Mutating a minibinder against a TipAS antibiotic-recognition domain

The target is a TipAS antibiotic-recognition domain-containing protein from Candidatus Cryosericum odellii.

Target sequence: MDKGETMDTTTMFDAFDEHALEEHRTKYAEEAQRKWGATDAWAESQRKTSAYTKEDWKRIQQEGAEIREGLAALMGRSPSDPDVQAQVKRFHEYMSTNFYACSLEMLSGLGDMYVSDPRFTATYDKVKPGLALFIRDAIKIYCTANGA

Starting binder: SISEILQEIQDIMQSVDDEDEFEEAIERMEELLEELREALREAEGSPSIEEMEDLVDAFFSVASTMSRPARFAAMPDLLIELFILAYSSSDSSN

Modelled complex:
Amino acid sequence: MDKGETMDTTTMFDAFDEHALEEHRTKYAEEAQRKWGATDAWAESQRKTSAYTKEDWKRIQQEGAEIREGLAALMGRSPSDPDVQAQVKRFHEYMSTNFYACSLEMLSGLGDMYVSDPRFTATYDKVKPGLALFIRDAIKIYCTANGA
Amino acid sequence: SISEILQEIQDIMQSVDDEDEFEEAIERMEELLEELREALREAEGSPSIEEMEDLVDAFFSVASTMSRPARFAAMPDLLIELFILAYSSSDSSN
């Protein structure tokens, strides 16, 4: 009988092993396919997200990081600058394409969240200090310009 | 388990067809986040478990000041990071 050896502790992390995750992904892919077969254009736009592998999630994170890095590169400009606003539009579309239609109220709230807790702020300011605030300011301009 | 909770949150988020469904989806997803937080606290930690717990705690720290649509919109940000942390933990041998 094991008495709390390190190998037993490491076995708890085997719950994330690739076999268990692959079985989980396969079950959810089948359910998503049934849903997509029953619904029209919405199911078509959401189909990719229900079958995402770990490589897909990494690619999605990389796309988000590229948008944030693009915004960081533009921080010397006004948040209202057309190139900054184009990146906010790309972020808005990124959210809608990968998850669901993202309302202007949702987008505005995300911007507020980025500056509301130091832990969220730190995640974005790792790219460039002040980025979280710059993104929030740019989002508010975007939302106002589009009727929010 | 942790991965099952994350997958259920994703399934709920992806089943929402329009804004009328947001309130019920948000309530259920936040209940699952609460279950996740408890599971993370009970798990003895790797750096990934601690980072996941920090992210969930950060969300609840600000959630009461967020509108319901904004709380729903925050789920993709959380899921992306939480899945990456979970996969990185299992993929460290590569």

All structures and binding changes described here are computed predictions, and none has been confirmed by measurement.

The first step, Ile84Val/Asp91Phe, gives a predicted loss. In the starting binder, Ile84 of helix 4 rests against target Trp57, Lys58 and Gln61, and loop residue Asp91 forms a salt bridge with target Lys54. Valine has less reach and phenylalanine has no charge, so either could matter, but the variant cannot be placed reliably on the target. The starting design remains the parent.

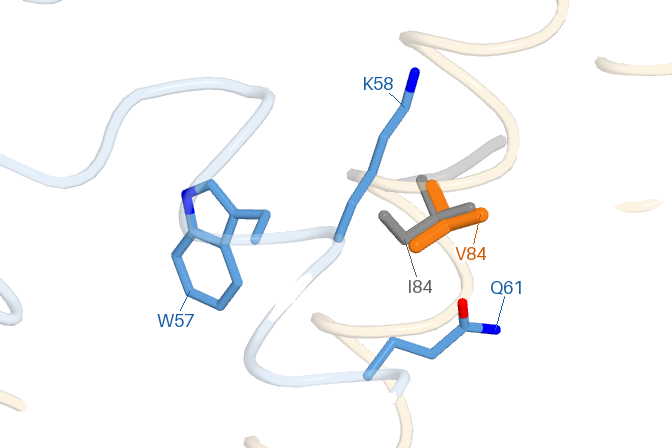
Ile84Val laid onto the parent's pose near target Trp57, Lys58 and Gln61, with the old side chain gray, the new one orange and target residues blue. Throughout, dashed lines are the polar contacts of just the one model drawn; the text counts only contacts that most of the models share.

With Leu6Met/Gln10Leu, both in helix 1, predicted binding is improved. Gln10 hydrogen-bonds to the backbone of target Thr49 and touches Trp57. In a shifted pose, Leu10 gives up that bond and lies against target Tyr52, Trp57 and Phe99, an aromatic patch that plausibly suits a nonpolar side chain. Position 6 has no persistent contact before or after, though its contribution cannot be separated. This variant becomes the parent.

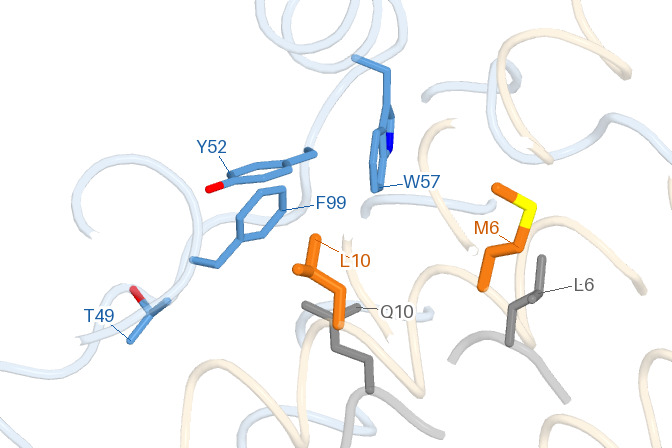
Gln10Leu and Leu6Met, with target Thr49, Tyr52, Trp57 and Phe99.

Ala73Tyr/Pro76Leu/Glu81Met, all in helix 4, brings a large predicted gain. Ala73 already touches target Met106 and Leu110 and bonds to Tyr100 through its backbone. The larger Tyr73 hydrogen-bonds to the backbone of target Met95 and Tyr100 and packs against both, as well as Cys102, Met106 and Leu110. Its ring seems to fill a hydrophobic space while still offering a polar tip.

Leu76 keeps proline's contact with target Phe99, loses the one with Met95, and may make the helix more regular. Met81 trades glutamate's salt bridge with target Arg68 and contact with Thr123 for packing on Phe120. The pose shifts, and binder Val16 gains a backbone hydrogen bond to target Tyr100. The credit belongs to the mutations as a set, and all three pass into the new parent.

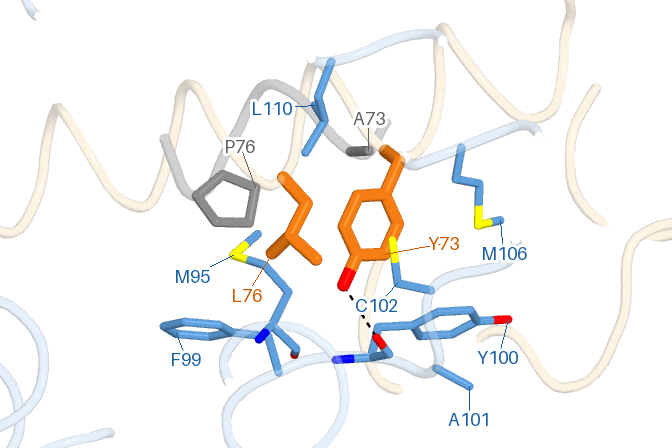
Ala73Tyr and Pro76Leu, with target residues including Met95, Phe99, Tyr100, Met106 and Leu110.

Predicted affinity is much lower with Gln14Met/Phe22Ile/Phe83Trp. Gln14 in helix 1 hydrogen-bonds to target Tyr52 and the Phe99 backbone. Methionine has no amide to do this, and in the shifted pose it touches Thr49 and Phe99 and bonds to Ser45 through its backbone. In helix 2, Ile22 loses phenylalanine's contact with target Met106, while Trp83 still meets target Trp57. The lost bonds and lost ring are both plausible causes, and the parent stays.

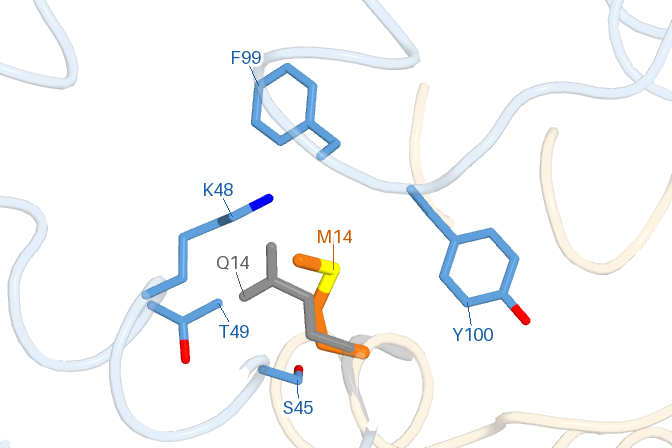
Gln14Met, with the old binder laid onto the new pose near target Ser45, Thr49, Phe99 and Tyr100.

Met6Leu/Pro69Met is predicted to be very harmful. Either residue at position 6 touches target Phe16. Pro69, at the start of helix 4, fits against target Glu105 and Met106, whereas Met69 finds no lasting partner. As the pose shifts, binder Val16 and Phe22 lose their bond to target Tyr100 and contact with Met106, respectively. The rigid proline may help position this region. Neither mutation is kept.

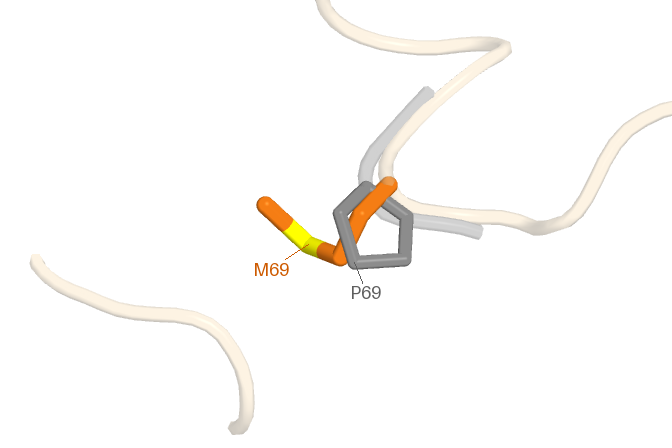
Pro69Met, with the old binder laid onto the new pose and no target residue close enough to draw.

Gln7Asn/Val62Ile/Ile80Glu produces a large predicted loss, with no dependable pose to inspect. In the parent, Gln7 only grazes target Ala51, Val62 in helix 3 touches target Ser116, and Ile80 in helix 4 sits against target Trp57, Met95 and Phe99. Putting a charge among those hydrophobic residues is a likely cost, though it is not tested alone. The parent is retained.

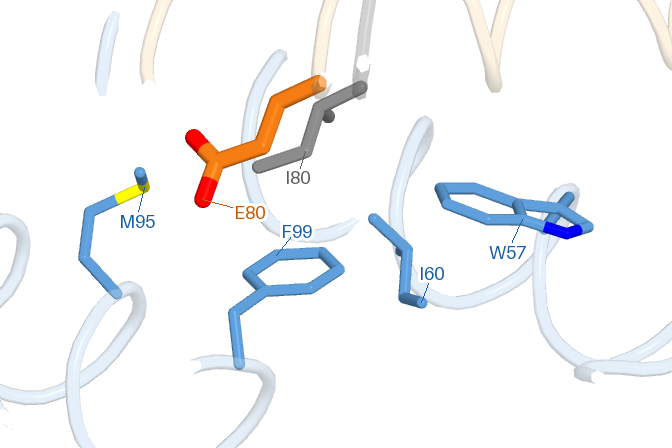
Ile80Glu laid onto the parent's pose near target Trp57, Ile60, Met95 and Phe99.

Met13Leu/Ser48Trp leaves predicted binding essentially unchanged. Position 13 in helix 1 just brushes target Tyr100 with either side chain. Ser48 in helix 3 touches target Met12, but Trp48 makes no consistent contact, and binder Ile49 loses Met12 too. That contact appears dispensable. The variant does not replace the parent.

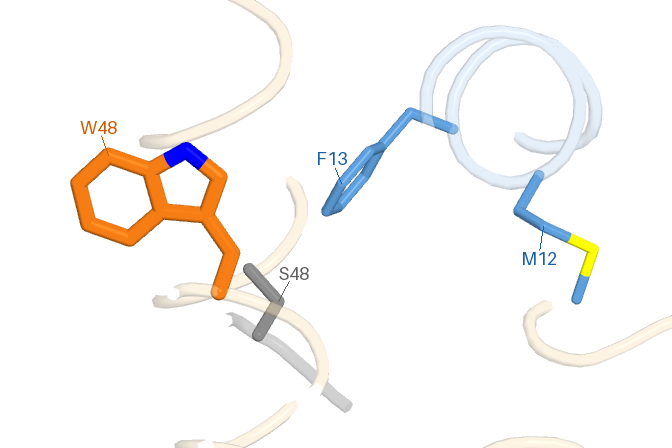
Ser48Trp, with target Met12 and Phe13.

For Val16Ser/Asp17Arg/Ile80Glu, predicted binding is sharply reduced. Loop residue Val16 packs and bonds with target Tyr100, while Ser16, in a shifted pose, merely skims target Trp42. Arg17 loses aspartate's faint contact with Tyr100. Glu80 hydrogen-bonds to target Tyr94 and keeps Phe99, but leaves Trp57 and Met95. Both Glu80 variants fare poorly, which suggests a nonpolar preference here, although the loop changes may contribute. The parent stands.

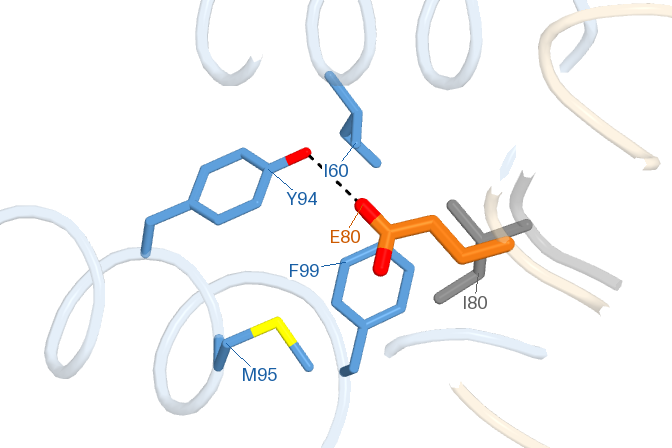
Ile80Glu, with the old binder laid onto the new pose near target Ile60, Tyr94, Met95 and Phe99.

A large predicted loss follows Glu44Gln/Asp77Asn/Phe83Trp. Asp77 in helix 4 hydrogen-bonds to target Tyr114 and touches Met95 and Leu110. In a different pose, Asn77 bonds to target Tyr100 instead and touches Leu110 and Met113. Gln44 loses a marginal loop contact with target Asp8, and Trp83 stays on target Trp57. Aspartate may be the better partner for the Tyr114 hydroxyl, but Trp83 has now appeared in two poor variants and is also suspect. The mutations are dropped.

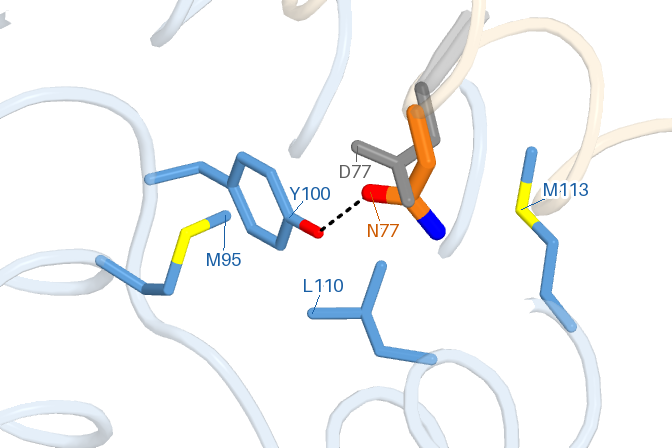
Asp77Asn, with the old binder laid onto the new pose near target Met95, Tyr100, Leu110 and Met113.

Tyr87Met/Ser88Ala, late in helix 4, is predicted to be harmless. Tyr87 lies against target Lys54 and Trp57. The flexible Met87 keeps Trp57 and exchanges Lys54 for Phe16, Lys58 and Gln61, while position 88 stays free of regular contacts. Touching more residues brings no evident advantage, so the parent is kept.

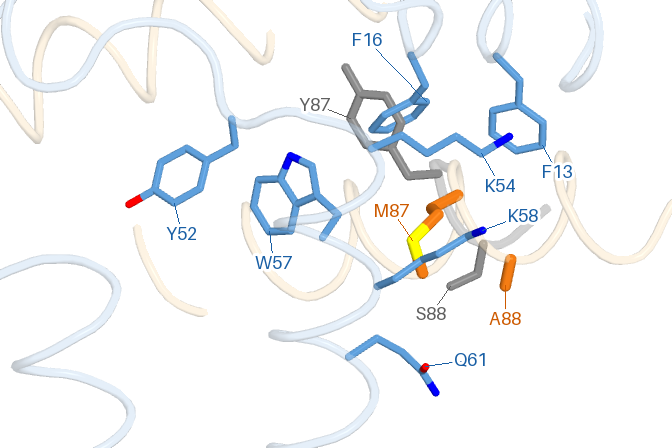
Tyr87Met and Ser88Ala, with target residues including Phe16, Lys54, Trp57, Lys58 and Gln61.

Predicted affinity stays about level with Gln7Asn/Asp91Ser. Asn7 touches target Arg25 where glutamine grazed Ala51, and Ser91 gives up what is now only a slight contact with target Lys54. Both positions seem peripheral, which makes Gln7Asn a less likely cause of the earlier loss. The parent carries on.

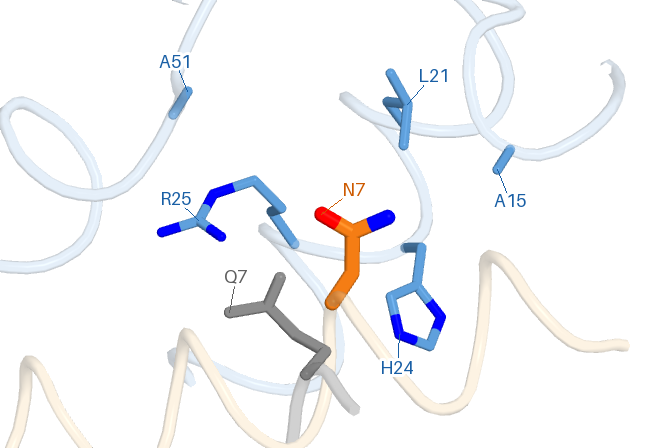
Gln7Asn, with target residues including His24, Arg25 and Ala51.

Ser61Asp/Val62Ile/Phe83Val greatly reduces predicted binding. In helix 3, Ser61 hydrogen-bonds to target Asp117. Asp61 forms a salt bridge with target Arg119 instead, perhaps repelled by its former partner, and Ile62 moves from valine's contact with target Ser116 to Phe120. Val83 still touches target Trp57. The pose shifts, again costing the binder's Val16 bond and Phe22 contact, and the new salt bridge evidently does not compensate. The variant is set aside.

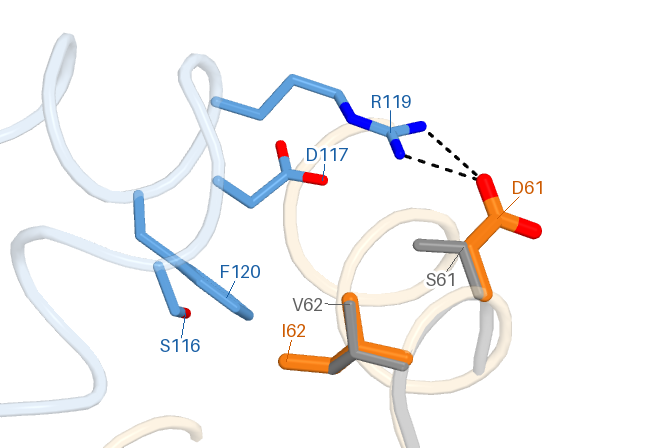
Val62Ile and Ser61Asp, with the old binder laid onto the new pose near target Ser116, Asp117, Arg119 and Phe120.

The step Met13Phe/Ile49Gln/Met66Ser is predicted to be strongly harmful, and the binder adopts a different pose. Phe13 meets target Trp42, Ser45 and Gln46, where methionine brushed Tyr100. The polar Gln49 and Ser66 lose the contacts of Ile49 with target Met12 and Met66 with target Gly109. Leucine was tolerated at position 13, so the ring's bulk may matter, as may the lost hydrophobic side chains. The parent is unchanged.

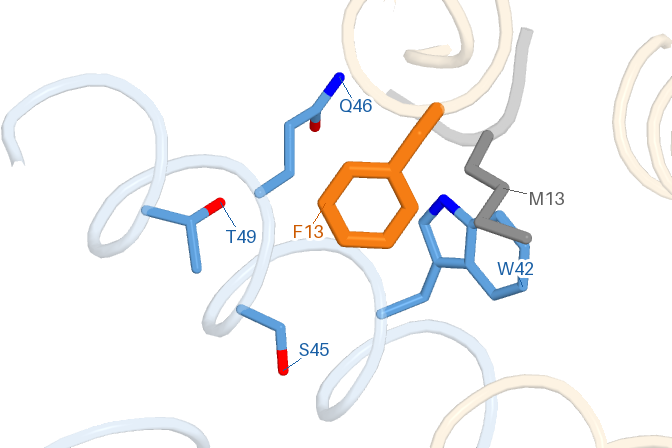
Met13Phe, with the old binder laid onto the new pose near target Trp42, Ser45, Gln46 and Thr49.

Ile2Ala/Ala58Leu/Ser89Phe gives a steep predicted loss and leaves the pose uncertain. In the parent, Ile2 has no stable contact and Ser89 only skims target Met12, but Ala58 in helix 3 sits against target Asp117, Arg119 and Phe120. Leucine may be too large there, though no reliable structure shows it. None of these is carried forward.

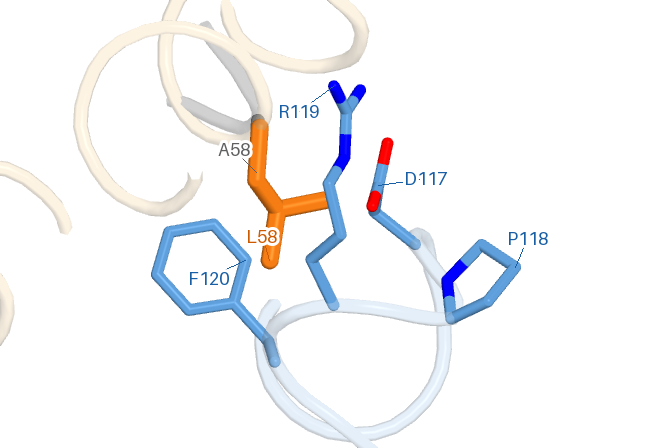
Ala58Leu laid onto the parent's pose near target Asp117, Pro118, Arg119 and Phe120.

With Ile2Val/Phe22Ile/Phe83Arg, predicted affinity is far lower. Val2, like isoleucine, has no settled partner, and Ile22 again misses target Met106. Arg83 keeps phenylalanine's contact with target Trp57 and adds a hydrogen bond to Thr49, but the pose shifts and binder Val16 loses its bond to target Tyr100. Every replacement at position 83 touches Trp57, so that contact alone does not explain these losses. The parent stays.

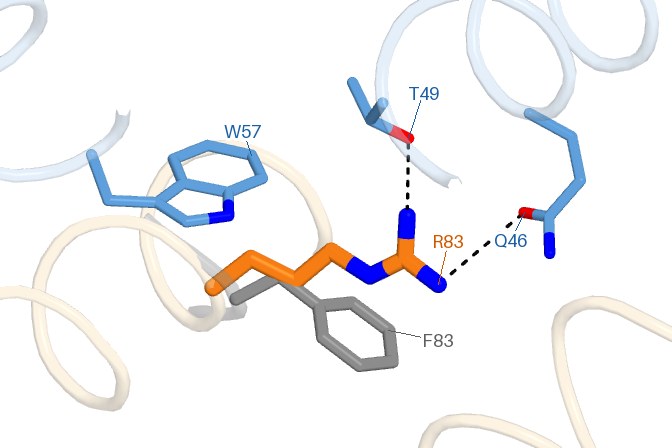
Phe83Arg, with the old binder laid onto the new pose near target Gln46, Thr49 and Trp57.

The best design overall carries Leu6Met/Gln10Leu/Ala73Tyr/Pro76Leu/Glu81Met. Its predicted binding is much improved over the start, and its interface is modelled with confidence.

Final binder: SISEIMQEILDIMQSVDDEDEFEEAIERMEELLEELREALREAEGSPSIEEMEDLVDAFFSVASTMSRPARFYAMLDLLIMLFILAYSSSDSSN

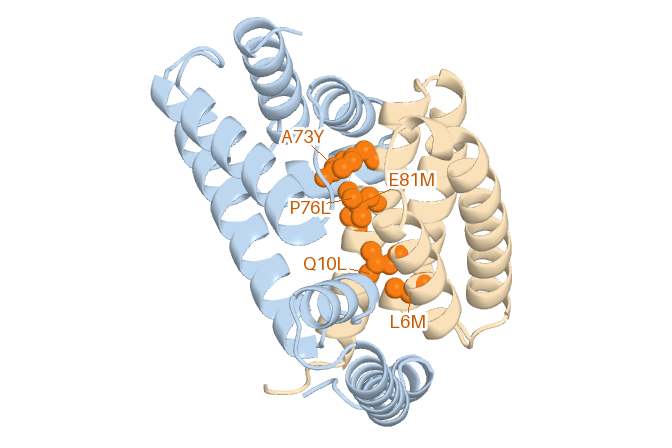
The final complex, with the target pale blue, the binder pale orange and side chains that differ from the start shown as orange spheres.

The predictions favor a binder whose helix 4 covers the target's hydrophobic surface: tyrosine at 73 reaching Met95, Tyr100, Met106 and Leu110, and nonpolar residues at 76, 80 and 81 against Phe99, Trp57 and Phe120. Around this, they favor leucine at binder position 10 by target Tyr52, phenylalanine at 22 and proline at 69 by Met106, and phenylalanine at 83 by Trp57. The preferred models also keep hydrogen bonds from binder Gln14, the Val16 backbone, Ser61 and Asp77 to target Tyr52, Tyr100, Asp117 and Tyr114, respectively.

The predictions argue against charge at binder positions 61 and 80 and added bulk at 58 and 62, while 7, 48, 87, 88 and 91 accept the substitutions tried on the best design. Because every step combines mutations, these position-by-position preferences remain inferences.